A nanobody against a Spirosoma response regulator receiver protein

A tryptophan near the end of the target's last helix marked our site, beside a short strand and a helix bearing an arginine and a tyrosine. The target was a response regulator receiver protein from Spirosoma, possibly just one domain of it, and the binder was a nanobody. Every structure and binding outcome here came from computation, and nothing was measured.

The target sequence was: MRQATNPLIYVVDDDPYHLELVNYIFRRYHAHCKLRCFNDGTDMLFHLTHQLDRQLPNLILLDWNMPVMAGNHVLELLRMDSQWQSIPVVVLSNSEVDKDRARSYHLGGRAFIAKAETLQELIDTIALILELWLA

The starting nanobody was: DVQLVESGGGLVQPGGSLRLSCAASGDISGIIAMGWYRQAPGKQRELVATIRSDGSINYADSVKGRFTISRDNAKNTVYLQMNSLRPEDTAVYYCNAIVKITRNLDVNYWGQGTLVTVSS

Here is the predicted structure of the unmutated complex.
């Protein structure tokens, strides 16, 4: 069974505490993954447009509720590019779960995560996401 | 894991009818919604119809009154009855399922698609 040897993961979230928590989880439990964090979608799209990592990410974790560029707009831009539309996007949301979920799937999102209630729940959810899309 | 297999596509004349089927297999206990999307050549994938586990149904405006979605729970199969077909209905039709994996995670699965061509 063949796996990506050093999968590249992008995380887009305007909350620096949440980015640090995700970074901690990857360092602690998934050190084989390359994690790149962005505090808004514009910076991530700039990175993709200029191919700064010389590869596409294997997975994008995208916060839905961001003030500068909302997650729905990021998804709209990703699906317009033939290379980027194949990147699995997992959406995270801490608000109107049903409405946000439906919209994210309409725009091509692969999965939807409601905000974890505990650190252990977040650890477990990330592990499952990696198993589902990087396995 | 969930697998979706579409069938029933084909060539049909304008005004004709087709019935699409989508059979779900695998770990299907968590399915909370199933539906149909379509993608015409050169266009973005668009919603056609959805049916939730509670029975609620939604249709795209372009197909209301012509298409009917239904579900056979015993067979874990969703159907799309397409009547009064038009050339603009020509597309690859994809089945999808939304599956609740855990309390806070759900996943959107897709079938491989079935081609519908409406041509005079």
């Amino acid at each position: 069974m063949r796996q990506a040897t050093n999968p590249l993961i992008y995380v887009v979230d305007d909350d620096p505490y949440h980015l640090e928590l995700v970074n901690y989880i990857f360092r602690r439990y998934h050190a084989h993954c390359k994690l790149r964090c962005f505090n808004d979608g514009t910076d991530m799209l700039f990175h993709l447009t200029h191919q700064l990592d010389r590869q596409l990410p294997n997975l994008i974790l995208l916060d839905w509720n961001m003030p500068v560029m909302a997650g729905n707009h990021v998804l709209e831009l990703l699906r317009m590019d033939s290379q980027w539309q194949s990147i699995p996007v997992v959406v995270l949301s801490n608000s109107e779960v049903d409405k946000d979920r439906a919209r994210s799937y309409h725009l091509g999102g692969r999965a939807f995560i409601a905000k974890a209630e505990t650190l252990q729940e977040l650890i477990d959810t990330i592990a499952l996401i990696l198993e589902l899309w990087l396995a | 894991d969930v697998q979706l297999v579409e069938s029933g596509g084909g060539l049909v004349q304008p005004g004709g009818s087709l019935r699409l089927s989508c059979a779900a297999s695998g770990d299907i206990s968590g399915i909370i919604a199933m539906g149909w999307y379509r993608q015409a050549p050169g266009k973005q994938r668009e919603l056609v119809a959805t049916i939730r586990s509670d029975g609620s149904i939604n249709y795209a405006d372009s197909v209301k009154g012509r298409f009917t979605i239904s579900r056979d729970n015993a067979k874990n199969t969703v159907y799309l009855q397409m009547n009064s077909l038009r050339p603009e209905d020509t597309a690859v039709y994809y089945c999808n399922a939304i599956v609740k994996i855990t309390r806070n995670l759900d996943v959107n699965y897709w079938g491989q698609g079935t081609l519908v061509t409406v041509s005079s």

Numbering ran sequentially along each chain, without an antibody scheme. All mutations were in the binder, and the starting design served as the first running best.

Variant I98V had lower predicted affinity than the running best. In CDR3, the binder's Ile98 had rested against the target's Tyr105, whereas the valine variant could not be placed reliably. The shorter side chain may have covered the ring less well.

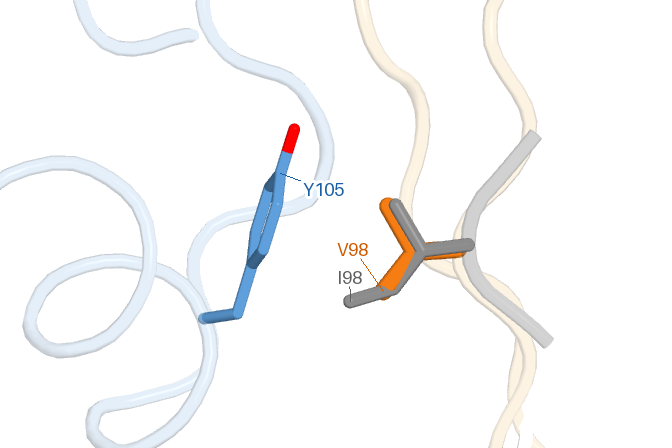
I98V beside target Tyr105, with the old side chain gray, the new one orange and target residues blue. Here and below, any dashes link polar atoms that lie close in one sampled model; the text counts only contacts that most of the models share.

Modeling suggested that, upon I98L and Y109L, the binder lost affinity. Its Tyr109 had made no consistent contact, which cast suspicion on the reshaped side chain facing target Tyr105. However, the pose was uncertain and neither mutation was tested alone.

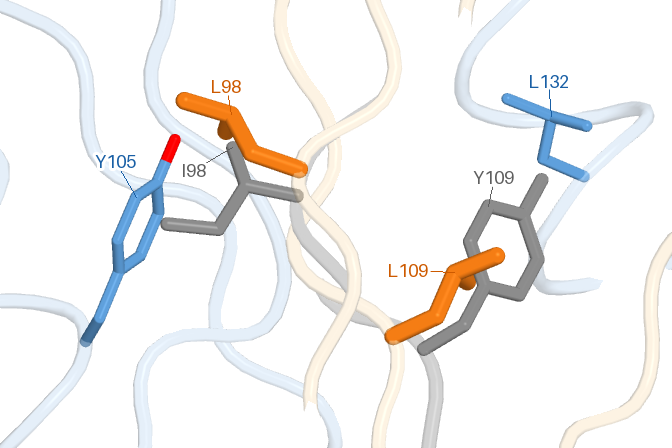
I98L and Y109L, with target Tyr105 and Leu132.

For N104D, the model expected binding to fall sharply. The binder's Asn104, in CDR3, had hydrogen-bonded to the target's Ala114 backbone and Thr125 while lying against Glu121. No dependable pose emerged with aspartate, plausibly because it put a negative charge beside that glutamate.

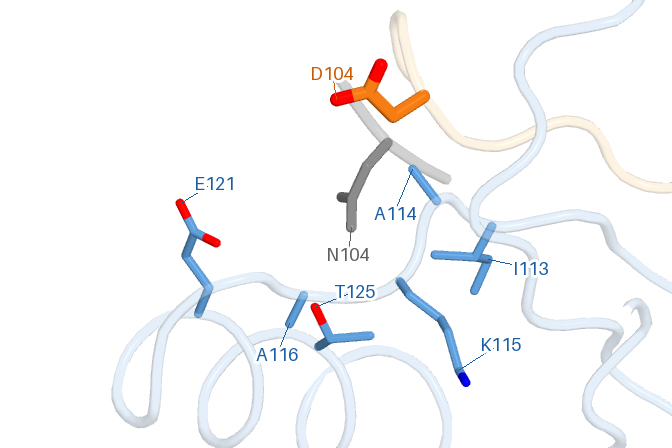
N104D among target Ala114, Glu121 and Thr125.

With V107S, predicted binding appeared enhanced, and this variant became the running best. The binder's Val107 had simply leaned on target Trp133. Serine kept that contact, touched target Ala111, and hydrogen-bonded to target Arg110 and, through its own backbone, to target Tyr105. The binder's Ile101 also reached Trp133. A small hydroxyl side chain seemed to suit this boundary between polar and oily surfaces.

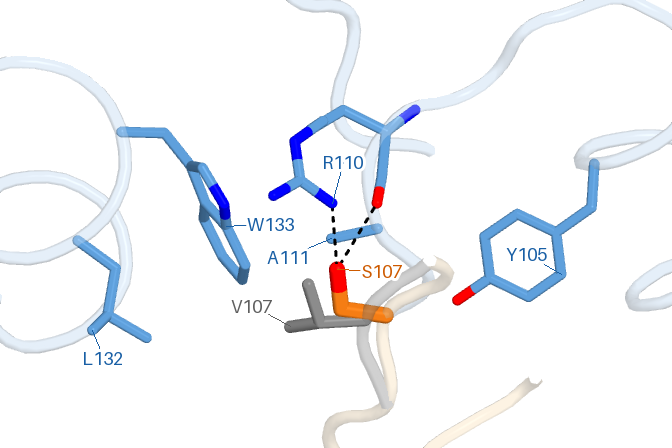
V107S with target Tyr105, Arg110 and Trp133.

With L105F and Y109D, recognition of the target was predicted to deteriorate greatly. The binder's Leu105, in CDR3, had nestled against target Leu128, Ile129 and Trp133, while its Tyr109 only grazed target Arg110. The variant had no trustworthy pose. Phenylalanine may have been too bulky, though the new aspartate could also have been responsible.

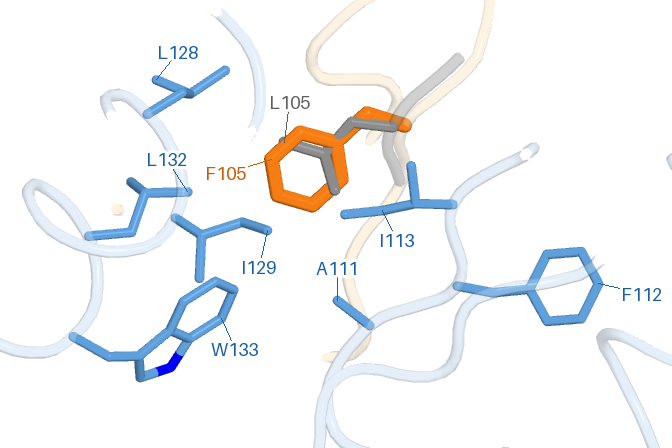
L105F near target Leu128, Ile129 and Trp133.

Variant N104I had higher predicted affinity and became the running best. Isoleucine gave up the asparagine's side-chain hydrogen bonds but kept the backbone pairing with target Ala114. It lay against the target's Ile113, Ala114, Ala116, Glu121 and Thr125, suggesting that filling this partly nonpolar hollow was worth more than the lost bonds.

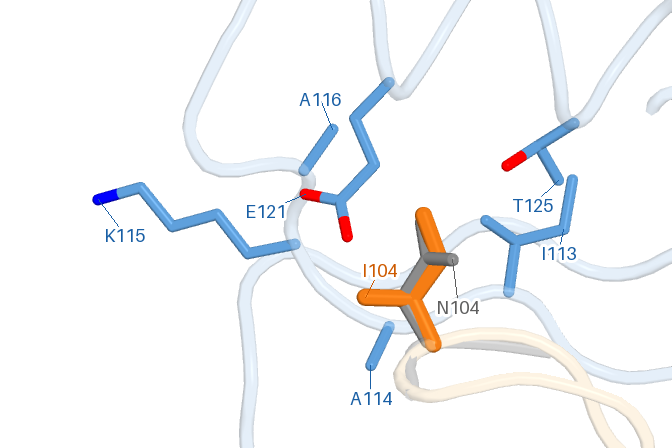
N104I among target Ile113, Ala114, Ala116, Glu121 and Thr125.

Modeling suggested that, upon R103S, the binder retained about the same affinity, so arginine stayed. The binder's Arg103 had formed salt bridges with target Glu117 and Glu121, while serine offered a hydrogen bond to Glu121. Those bridges apparently added little net benefit, as often happens where water competes for charges.

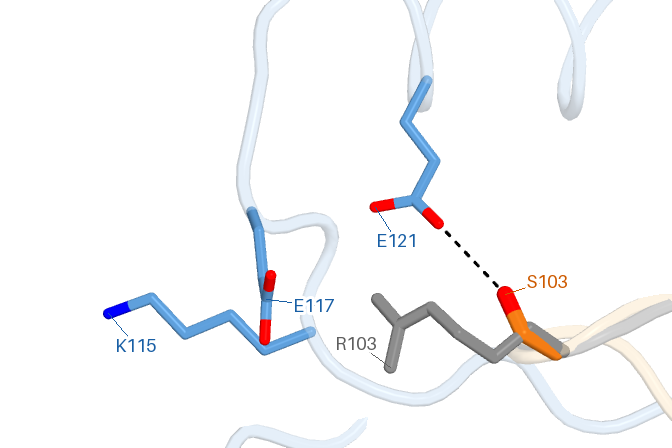
R103S near target Glu117 and Glu121.

For I104Y, the model expected binding to fall. Tyrosine preserved the backbone pairing with target Ala114 and gained a hydrogen bond to target Glu121. However, it shifted toward the target's Lys115 and lost isoleucine's contacts with Ile113 and Thr125. The ring probably fitted the hollow less snugly.

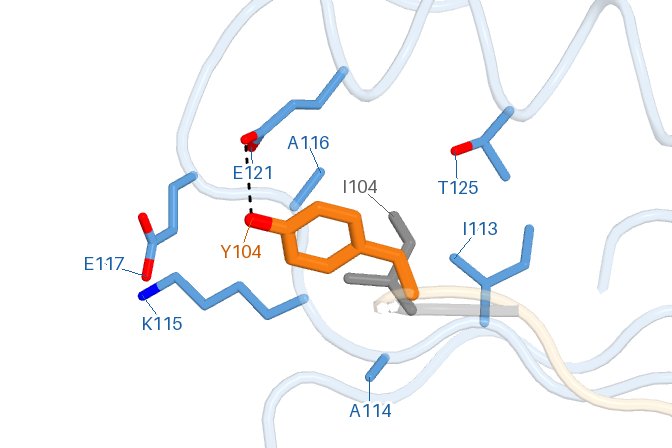
I104Y with target Ile113, Lys115, Glu121 and Thr125.

In the presence of D106Q, modeled binding appeared diminished. The binder's Asp106, in CDR3, had formed a salt bridge with target Arg101 and a side-chain hydrogen bond to target Tyr105. Glutamine kept the backbone bonds to the target's Tyr105 and Phe112, but offered Arg101 a neutral hydrogen bond and lost the side-chain hold on Tyr105. The binder's Ser107 also lost hydrogen bonds, although its Asn108 gained some. A short, negative side chain seemed the better match.

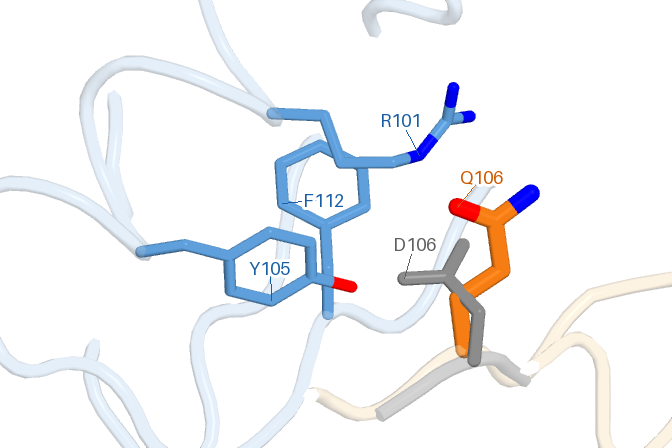
D106Q with target Arg101, Tyr105 and Phe112.

With R52K, recognition was predicted to continue essentially unaltered, and the mutation was not kept. At this CDR2 position, arginine and lysine each formed a salt bridge with target Asp98, consistent with the similar outcome.

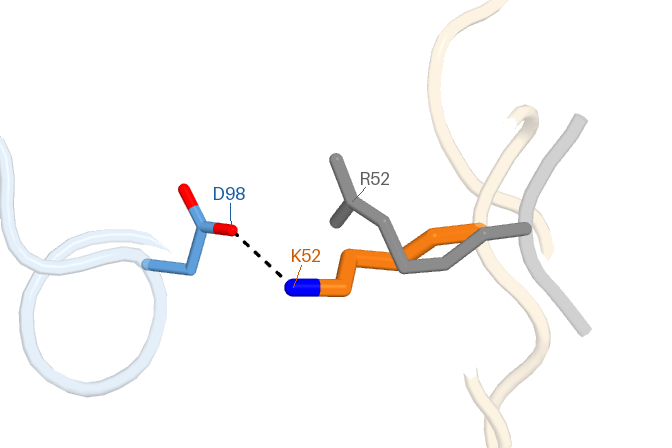
R52K beside target Asp98.

Variant L105E with S107T had far lower predicted affinity and no reliable pose. Glutamate put a charge where the binder's leucine had met the oily target residues Leu128, Ile129 and Trp133, a likely penalty. Threonine might also have crowded the serine's hydrogen bonds to target Tyr105 and Arg110, and the effects could not be separated.

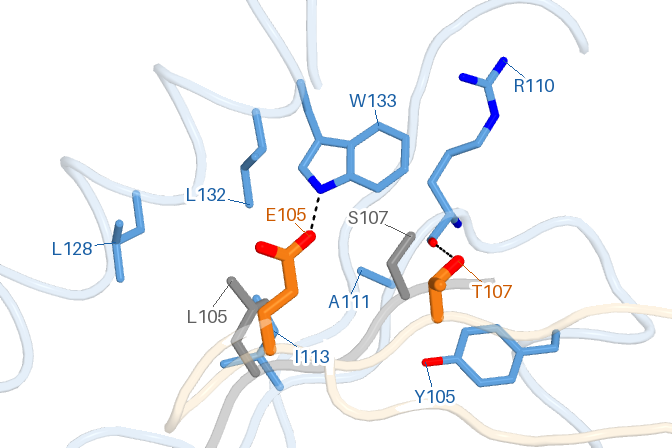
L105E and S107T with target Tyr105, Arg110, Leu128 and Trp133.

Modeling suggested that, upon N58E and K100Y, the binder gained affinity, and both were carried forward. Binder position 58, in CDR2, had no steady contact before or after. In CDR3, Tyr100 just brushed target Arg101, replacing a lysine that by then had no regular partner. Removing a positive charge near that arginine may have helped, but the contacts did not explain the gain or assign it to either mutation.

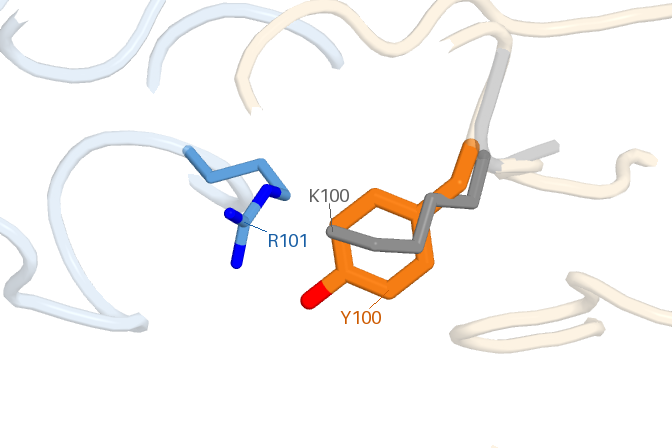
K100Y near target Arg101.

For I104R with N108G, the model expected binding to drop steeply, and it found no convincing pose. A long, charged arginine replaced the isoleucine fitted against target Ile113, while glycine removed the CDR3 asparagine side chain lying on target Tyr105. Either poor packing or a floppier loop could have been the cause.

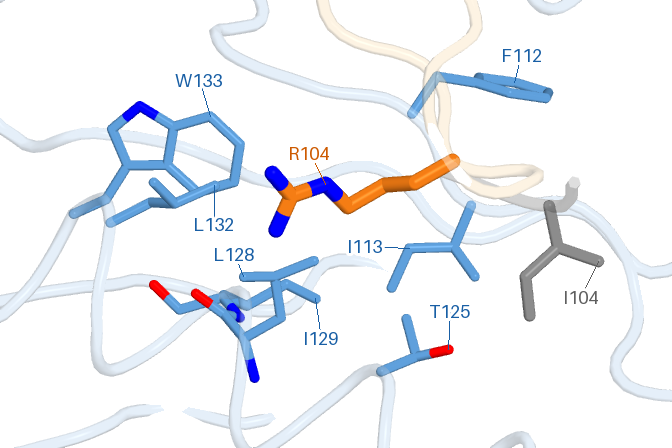
I104R laid onto the earlier design's pose, with target Ile113, Thr125 and Leu128.

In the presence of I32V and I101T, predicted binding appeared greatly diminished. The binder's Ile32, in CDR1, had contacted target Arg101, and its Ile101, in CDR3, had covered target Leu132 and Trp133. Both replacements trimmed nonpolar surface, which may have mattered, but the uncertain pose left their separate roles unknown.

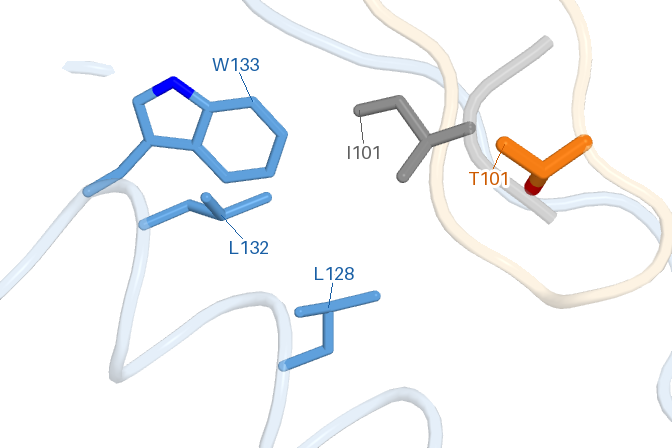
I101T laid onto the earlier design's pose, with target Leu128, Leu132 and Trp133.

With I104L and L105T, recognition was predicted to deteriorate severely, again without a credible pose. Leucine changed the branching against target Ile113, and threonine put a shorter, more polar group where the binder had met target Leu128 and Ile129. Either change might have spoiled the fit.

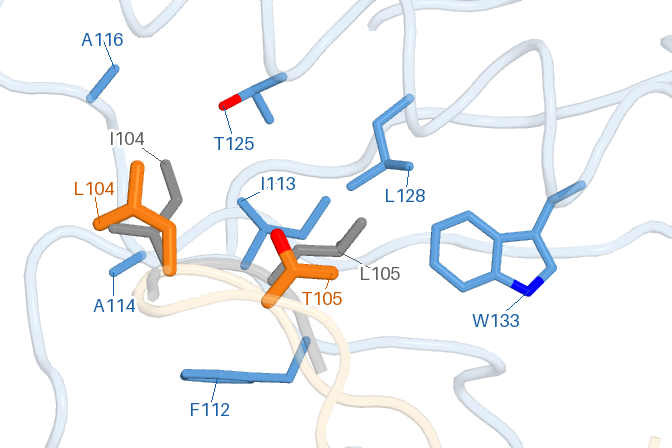
I104L and L105T with target Ile113, Thr125, Leu128 and Trp133.

Variant R52N with V99I had higher predicted affinity and became the running best. The binder's Arg52 by then made only glancing contact with target Asp98, and neither its new Asn52 nor position 99, before or after, steadily touched the target. The binder's Asn108 gained a hydrogen bond to the target's Gly109 backbone. An indirect effect on loop shape was possible, but the contacts left the gain largely unexplained.

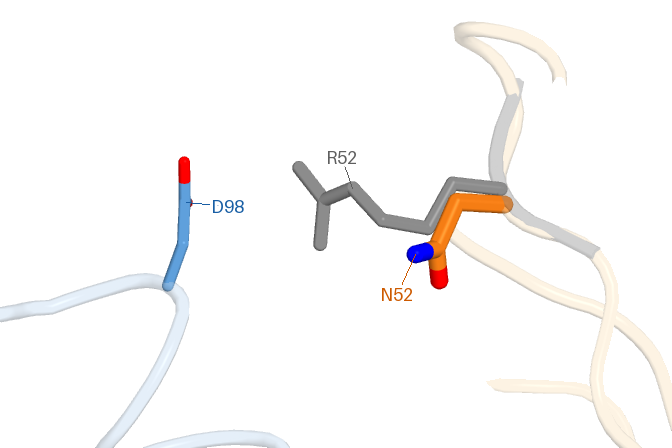
R52N near target Asp98.

Modeling suggested that, upon L105I, the binder lost much of its affinity. Isoleucine still touched the target's Thr125 and Trp133 and picked up Ile113, but no longer reached Leu128 or Ile129. The binder's Arg103 also lost its hold on target Glu117. The two side chains were isomers, so shape was the likely cause: leucine branches farther from the backbone and apparently reached deeper.

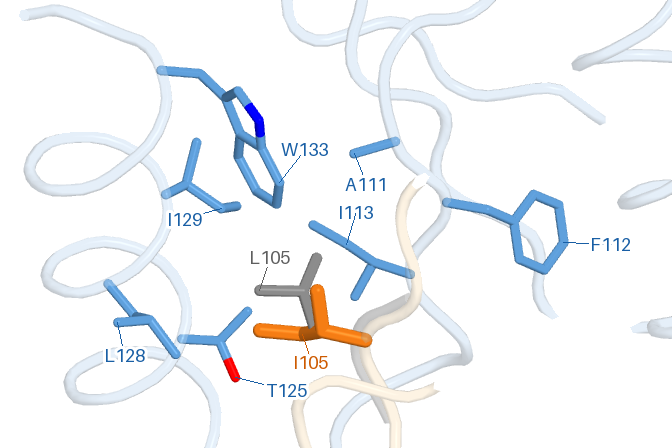
L105I with target Ile113, Thr125, Leu128, Ile129 and Trp133.

The best design overall carried R52N, N58E, V99I, K100Y, N104I and V107S. It had a confidently modeled interface and far better predicted binding than the start.

Its sequence was: DVQLVESGGGLVQPGGSLRLSCAASGDISGIIAMGWYRQAPGKQRELVATINSDGSIEYADSVKGRFTISRDNAKNTVYLQMNSLRPEDTAVYYCNAIIYITRILDSNYWGQGTLVTVSS

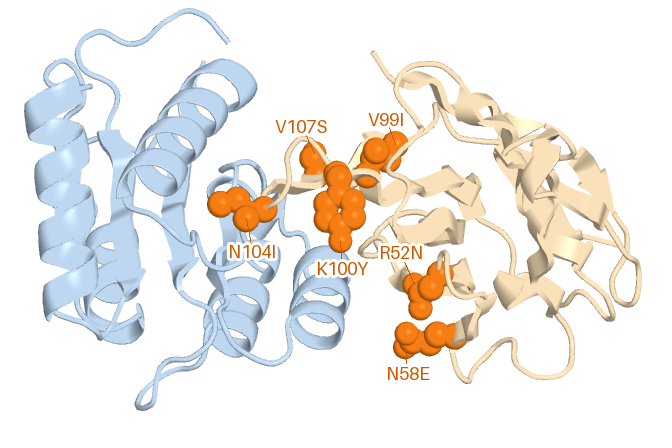
The whole final complex, with the target pale blue, the binder pale orange and side chains that differ from the start as orange spheres.

So what did this target want? The predictions favored a CDR3 that paired its backbone with target Phe112 and Ala114 and presented closely fitting side chains from binder positions 104 to 107. These were isoleucine at 104 for the hollow by target Ile113, leucine at 105 for target Leu128, Ile129 and Trp133, aspartate at 106 for target Arg101 and Tyr105, and serine at 107 for target Arg110. The binder's Ile98 on target Tyr105 was also favored, and its Ile32, Ile101 and Asn108 looked worth keeping, though they were changed only in pairs. Framework contacts with target Arg79 and His106 went untested, while the salt bridges from binder position 103 seemed dispensable.

The predictions argued against aspartate or tyrosine at binder position 104, replacing the acid at 106 with glutamine, and shortening the side chain at 98. They also disfavored every variant that replaced the binder's Leu105, even with a residue as similar as isoleucine.